# A minibinder for a PssE/Cps14G family glycosyltransferase

The target is a PssE/Cps14G family polysaccharide biosynthesis glycosyltransferase from Bacillaceae, possibly just one domain of it.

Target sequence: MIFVTVGTQKFPFDRLFIELDRLIGEGLLKEEVIAQIGYTKYQPKNFSTSQFLTEDEVEKYMNSSKIVITHAGTSSIINCMKKKKKTVVIPRLSKFNEHIDDHQIEIATLFKEKNAVELVENIEDLQKKIQECESKEYNFLTFDNQLLLASIRDYITGN

The site includes helical stretches around Thr74 and Ile107, a loop carrying Phe143, and a helix presenting Leu148, Ile152 and Tyr155. The binder has 69 residues and three helices.

Starting binder: SKERRRAQIVLDALKANGNNEAFRLLSKYGERKVEEAKSSDEDAESSYEIAERAIMKVLAKAFDRILAQ

The two are predicted to dock like this:
Amino acid sequence: MIFVTVGTQKFPFDRLFIELDRLIGEGLLKEEVIAQIGYTKYQPKNFSTSQFLTEDEVEKYMNSSKIVITHAGTSSIINCMKKKKKTVVIPRLSKFNEHIDDHQIEIATLFKEKNAVELVENIEDLQKKIQECESKEYNFLTFDNQLLLASIRDYITGN
Amino acid sequence: SKERRRAQIVLDALKANGNNEAFRLLSKYGERKVEEAKSSDEDAESSYEIAERAIMKVLAKAFDRILAQ
Repeated sequence: MIFVTVGTQKFPFDRLFIELDRLIGEGLLKEEVIAQIGYTKYQPKNFSTSQFLTEDEVEKYMNSSKIVITHAGTSSIINCMKKKKKTVVIPRLSKFNEHIDDHQIEIATLFKEKNAVELVENIEDLQKKIQECESKEYNFLTFDNQLLLASIRDYITGN
Repeated sequence: SKERRRAQIVLDALKANGNNEAFRLLSKYGERKVEEAKSSDEDAESSYEIAERAIMKVLAKAFDRILAQ
């Protein structure tokens, strides 16, 4: 099962869901897909969608997923890292009215540079990136509370 | 900009983990940096901007430390 989640910003993400629906409808992606689509206007025909999910539902679907497909929201990527989920990231872009600016490209690039996620810049590459993600190993960046707290204390006291 | 994105990632991780002690330490540090700026005649920035900049540097450094493990 592939879990798709795109956050709660009041912007559509039709570009992603049109391509996913095409891949499934054409038999190019055979995994079951469950998707949280937010304010996306396009209505997929070939897989289960919900506008929003509870925290418990997100937890359930992430835990049972083989791959997570998501936007480049920091909270979404951090949750995938914490659960050590192989992750395909599609940054929201302002030119497609998916967000007010292009800050998600910067976030996605940081995680990609550390081999933490698979990055899709051009939506036509989505199938290829999903296939590559299945066979790759990733550096799941964990944000351990004790390491974070120690780092903060050390910096503050070492000033 | 990379400093800001690194800092935001750590900030969101602290929020997701409910790390209240980290937030208390960062708040106290921001207050200290505001106090230091007032005593040094640096006056172009608001207290908010001074604290935010100082906290962002701490958070970005924490990001770098996570990568070192």

All structures and binding outcomes here are computed from models, not measured. Each variant is compared with the reference, meaning the best design so far. Substitutions are always in the binder, and target residues are identified as such.

## Helix 1 and its neighbors

Predicted affinity after Arg5 to Lys and Leu25 to Thr is reduced. Arg5 packs against target His103 and forms a salt bridge with target Glu106, while Leu25 rests on target Arg153. Both shorter replacements only graze the surface, so either could be responsible. The starting design remains the reference.

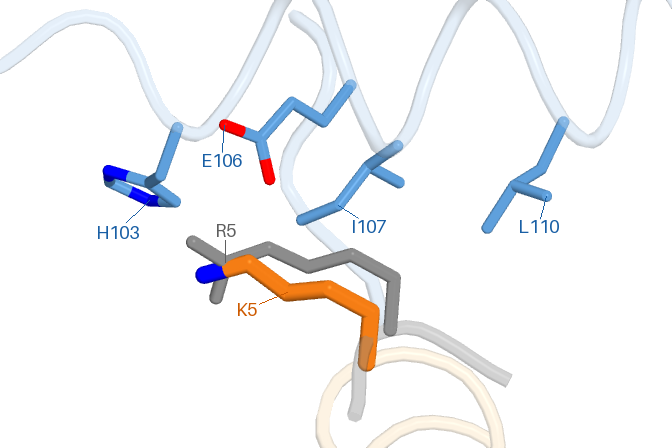
Arg5 to Lys near target His103 and Glu106, with the old side chain gray, the new one orange and target residues blue. In every panel, a dashed line is a polar contact in that particular model; the text counts only contacts that most of the models share.

Against the reference, Lys2 to Arg, Asp12 to Glu, Glu35 to Arg and Val58 to Ala are predicted to make a better binder. Arg2 gains a salt bridge to target Glu113. The longer Glu12 reaches beyond target Thr74 to Ser75 and Ile78, moving its hydrogen bond to Ser75. Ala58 gives up target Ile152, and position 35 has no steady contact either way. The added reach plausibly helps, and all four carry forward.

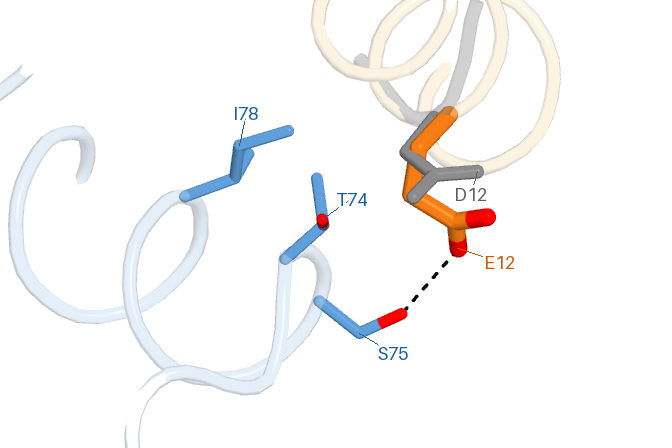
Asp12 to Glu beside target Thr74, Ser75 and Ile78.

## The face around target Phe143, Leu148 and Ile152

With Leu26 to Asn and Ile66 to Ser, the variant is predicted to bind far more weakly. The original side chains cover target Ile152, Phe143 and Leu148, and without them no reliable binding arrangement emerges. Polar groups are probably poor partners for this greasy surface.

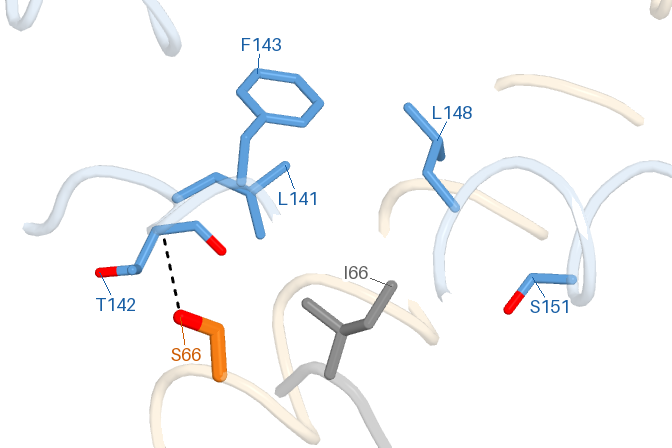
Ile66 to Ser near target Phe143 and Leu148.

As a result of Glu12 to Met and Leu14 to Asp, much of the predicted affinity is lost. Again the model cannot place the binder with confidence. Leu14 normally sits on target Leu148 and Ile152, where burying a carboxylate should be costly, although losing Glu12's hydrogen bond may contribute.

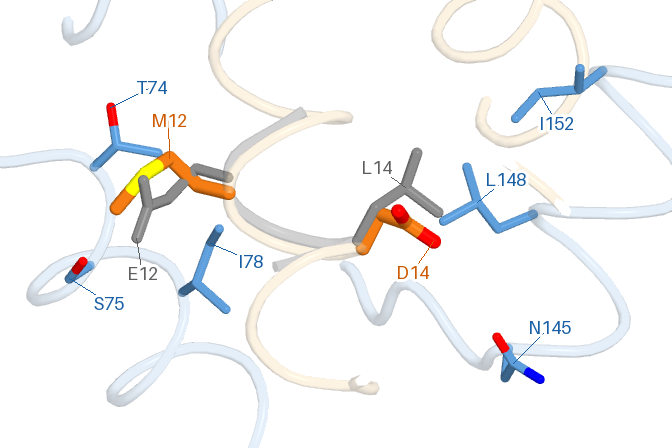
Glu12 to Met and Leu14 to Asp, with target Ser75, Ile78, Leu148 and Ile152.

The Lys61 to His and Ile66 to Val variant is predicted to bind more strongly than the reference. His61 keeps the contact with target Tyr155, and Val66 trades target Phe143 for Leu147 while holding Leu148. Unlike serine, valine keeps this spot hydrophobic. The contacts don't reveal which substitution helps, and both join the reference.

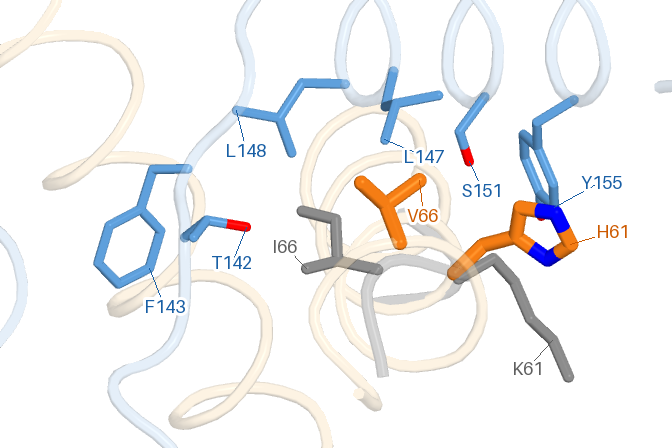
Ile66 to Val and Lys61 to His, with target Leu147, Leu148 and Tyr155.

## The length of helix 1 and the rim of the site

For Arg5 to Lys with Ala68 to Met, computed binding is much weaker. Lys5 still touches target His103 and Glu106 but loses the salt bridge and target Ile107, while Met68 settles against target Lys114. Lys5 has now appeared in two weaker variants, though never alone.

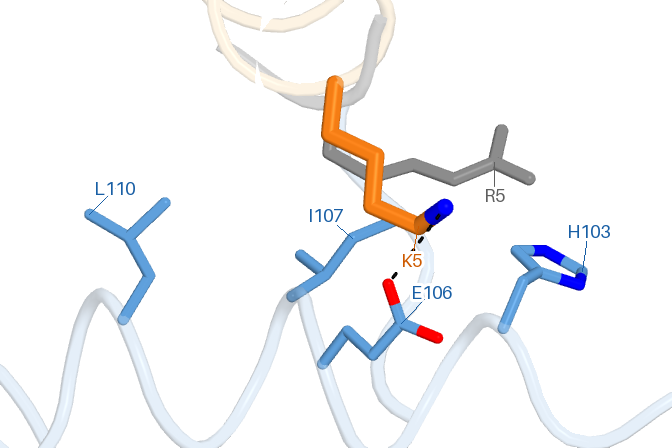
Arg5 to Lys beside target His103, Glu106 and Ile107.

Predicted affinity after Gln8 to Leu, Glu12 to Val, Ala13 to Trp and His61 to Ile is sharply reduced. Positions 8, 12 and 61 keep similar contacts. Trp13 spreads from target Phe143 to Ile78, Lys82 and Thr142, but binder Asn17 and Asn19 lose hydrogen bonds to target Phe143 and Asn145. The bulky ring may disturb that polar network.

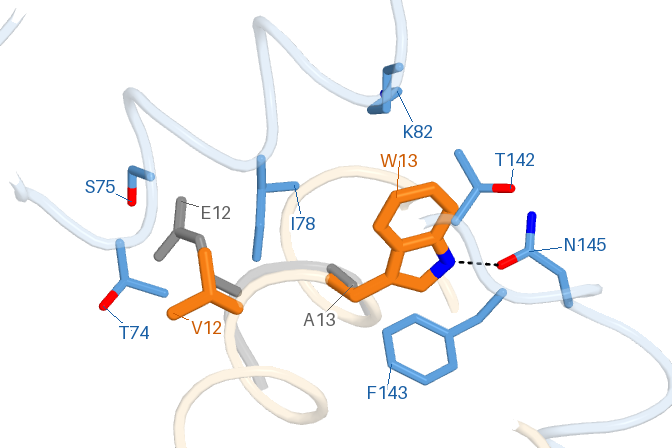
Ala13 to Trp and Glu12 to Val, with target Ile78, Lys82, Phe143 and Asn145.

Ala16 to Asp, Tyr29 to Thr, Lys57 to Trp and Gln69 to Tyr are predicted to leave a far poorer binder. Tyr29 spans target Tyr155, Ile156 and Asn159, whereas threonine reaches only Ile156. Asp16 hardly engages, and binder Glu12 loses target Ser75 and Ile78. New packing by Trp57 on target Tyr155 and Tyr69 on target Leu147 apparently cannot compensate.

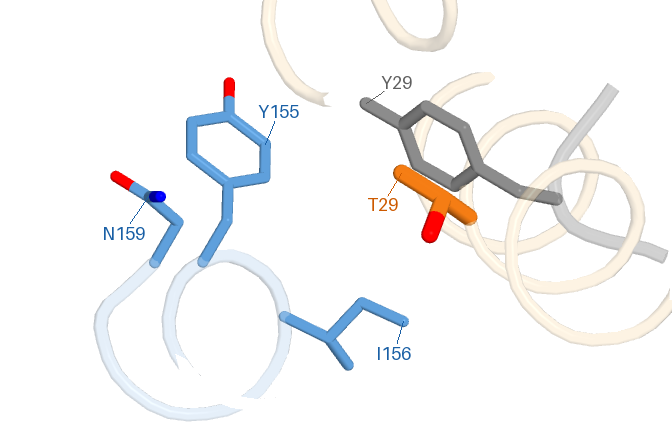
Tyr29 to Thr near target Tyr155, Ile156 and Asn159.

With Arg5 to Ala and Ala16 to Met, the variant is predicted to bind tighter. Ala16 only brushes target Lys82, whereas the long, flexible methionine lies across target Ser75, Ile78 and Asn79, a likely source of the gain. Ala5 keeps only packing on target Glu106. The salt bridge is therefore dispensable here, and its loss alone is a doubtful explanation for the Lys5 results. Both substitutions carry forward.

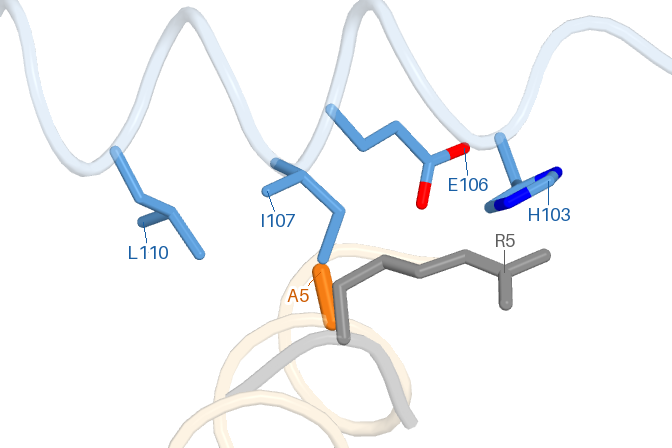
Arg5 to Ala beside target His103, Glu106 and Ile107.

## Polar contacts and the flanking helices

As a result of Gln8 to Met, Glu12 to Ser, Met16 to Glu and Asn17 to Gln, predicted affinity is neither clearly gained nor lost. The hydrogen bond to target Thr74 passes from position 8 to Ser12. Glu16 covers less surface but forms a salt bridge with target Lys82, which Gln17 lets go. These trades may cancel, and the reference stands.

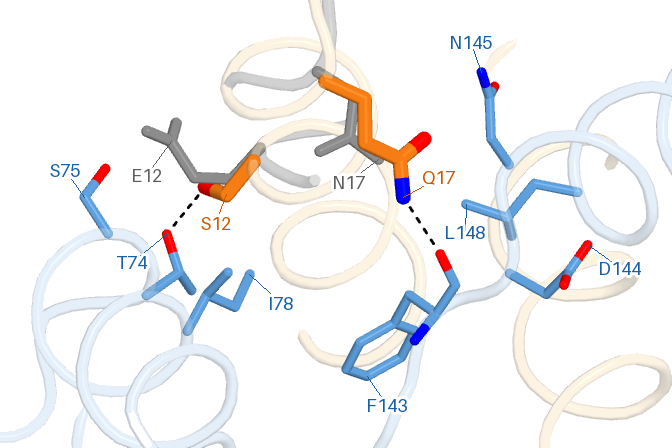
Asn17 to Gln and Glu12 to Ser, with target Thr74, Phe143 and Asn145.

The Asn17 to Gln and Leu67 to Ala variant is predicted to bind about as strongly as the reference. Gln17 retains the hydrogen bond to the target's Phe143 backbone. Ala67 leaves target Leu141 and Phe143 for Lys114, but binder Val66 picks up Phe143, perhaps covering the loss.

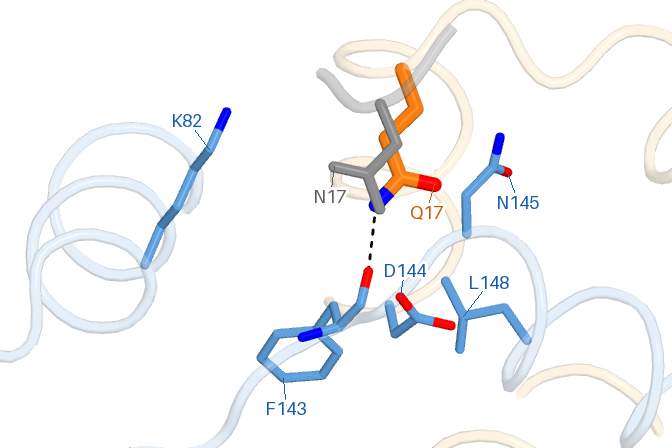
Asn17 to Gln near target Lys82, Phe143 and Asn145.

For Tyr29 to Phe with Ala68 to Asn, computed binding is essentially unaltered. Phenylalanine keeps the packing on target Tyr155, Ile156 and Asn159, suggesting that the ring matters more than the hydroxyl. Asn68 adds a hydrogen bond to target Lys114 without evident benefit.

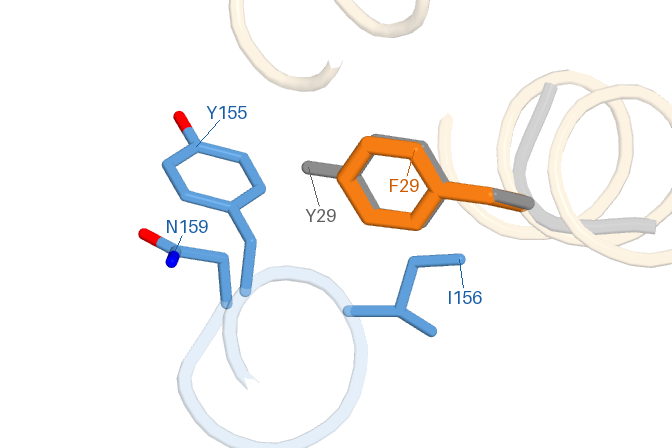
Tyr29 to Phe beside target Tyr155, Ile156 and Asn159.

Predicted affinity after Glu12 to Lys, Glu21 to Asp, Ala22 to His and Leu26 to Ile is reduced. Lys12 packs much as glutamate does, and His22 hardly engages. The shorter Asp21 loses the salt bridge to target Arg153, Ile26 only grazes target Ile152, and binder Asn19 loses its hydrogen bonds to target Asn145. Any of these could matter.

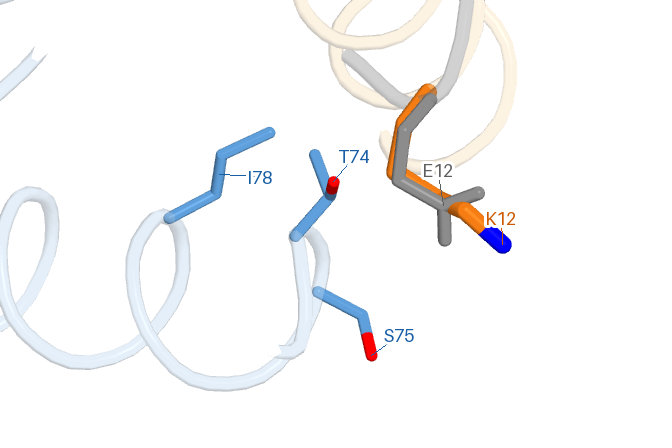
Glu12 to Lys beside target Thr74, Ser75 and Ile78.

Asn17 to Gln and Ala22 to Ser are predicted to leave the binder about unchanged. Gln17 exchanges the hydrogen bond to target Lys82 for bonds to target Asn145, still holding the Phe143 backbone. Ser22, like alanine, makes only glancing contact.

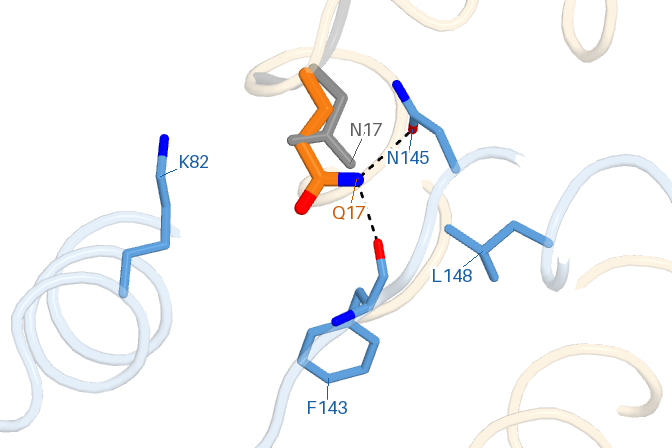
Asn17 to Gln near target Lys82, Phe143 and Asn145.

With Ala58 to Phe and Leu67 to Lys, the variant is predicted to bind more weakly. Phe58 extends from target Tyr155 to Ser151 and Ile152. Lys67 swaps packing on target Leu141 and Phe143 for a backbone hydrogen bond to Thr142. Since Ala67 is tolerated, the new charge or the bulk at 58 seems a likelier cause than losing leucine.

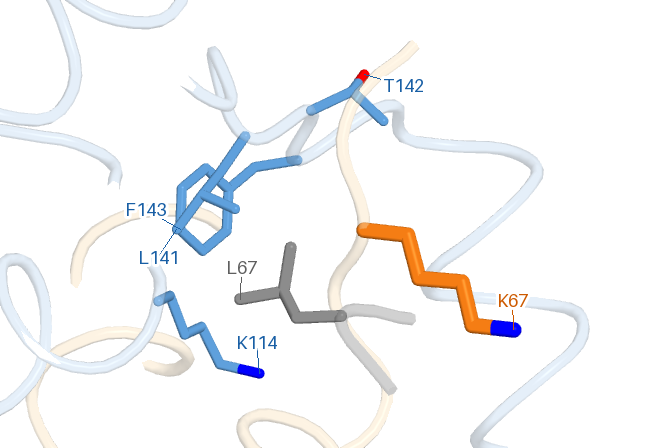
Leu67 to Lys near target Leu141, Thr142 and Phe143.

As a result of Gln8 to Ile, Leu25 to Phe, Lys33 to Met and Ala58 to Ser, a great deal of predicted affinity is lost. Ile8 and Met33 give up hydrogen bonds to target Thr74 and the Asn159 backbone, while Ser58 stays on target Tyr155. Phe25 adds target Ile156 but may crowd its neighbors: binder Glu21 loses its salt bridge and binder Tyr29 loses packing.

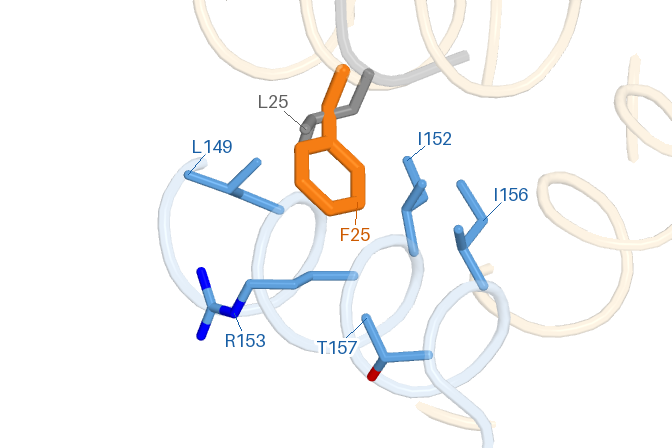
Leu25 to Phe beside target Arg153 and Ile156.

## Contacts around target Ile107 and Phe143

The variant with Ile9 to Leu, Val10 to Leu, His61 to Ser and Ala62 to Asp is predicted to bind much less strongly. Ile9 nestles among target Thr74, Ile107, Leu110, Phe111 and Phe143. Leucine keeps the two rings and gains Ile78 but loses the rest. Leu10 leaves target Leu148, Ser61 leaves target Tyr155, and Asp62 brings charge near the hydrophobic face. Poorer shape and chemistry may both contribute.

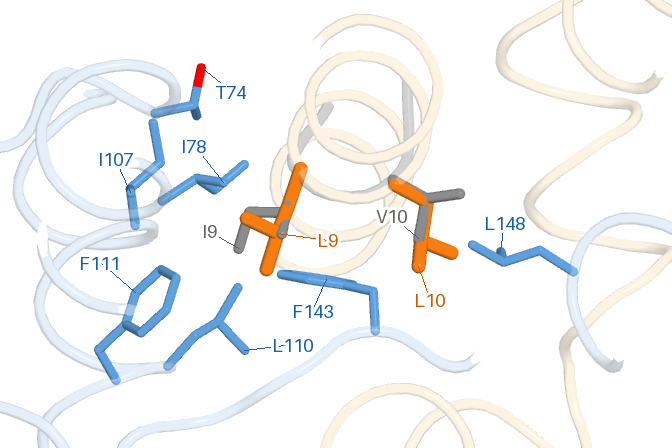
Ile9 to Leu and Val10 to Leu, with target Ile107, Phe111, Phe143 and Leu148.

For Gln8 to Met with Asn17 to Gln, computed binding is about the same. Met8 exchanges target Thr74 and Ile107 for His103, so Gln8's hydrogen bond looks expendable. Gln17 again holds the target's Phe143 backbone.

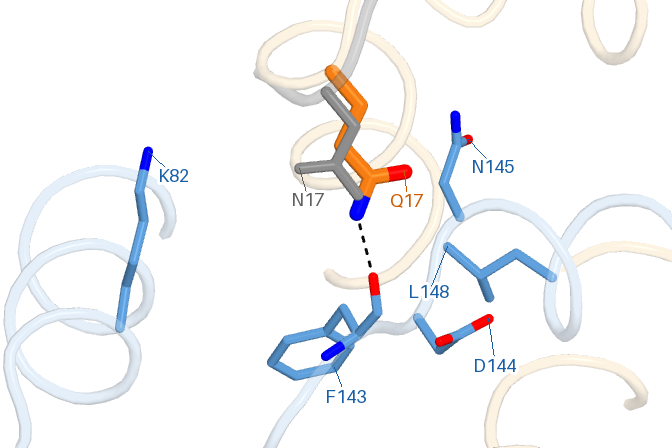
Asn17 to Gln near target Lys82, Phe143 and Asn145.

## What the target wants

The best design is the reference established by Arg5 to Ala and Ala16 to Met. It also carries Arg2, Glu12, Arg35, Ala58, His61 and Val66, and is predicted to bind far better than the start, with a confidently modelled interface.

Final binder: SRERARAQIVLEALKMNGNNEAFRLLSKYGERKVREAKSSDEDAESSYEIAERAIMKALAHAFDRVLAQ

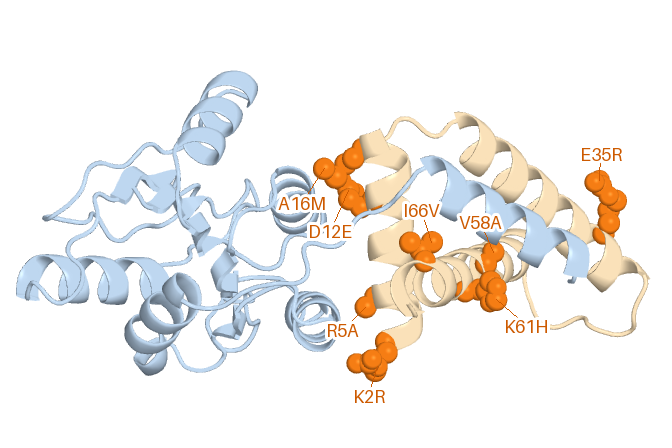
The final complex, with the target pale blue, the binder pale orange and side chains that differ from the start as orange spheres.

Because substitutions come in groups, single-position preferences remain inferences. The predictions favor aliphatic binder residues at the center: Ile9 against target Phe111 and Phe143, and Val10, Leu14, Leu26 and Val66 across target Leu148 and Ile152. They favor an aromatic ring at binder position 29, methionine at 16 over target Ile78, and small side chains at 13 and 58.

Around that center, they favor an amide at binder position 17 for the target's Phe143 backbone, Asn19 for target Asn145, and Glu21 and Arg2 opposite target Arg153 and Glu113. Binder positions 5, 8, 12 and 67 allow some variation, though lysine at 5, 12 or 67 appears only in weaker variants. The main things to avoid are polar or charged groups on the hydrophobic face, and bulky rings that add contacts while disrupting those of their neighbors.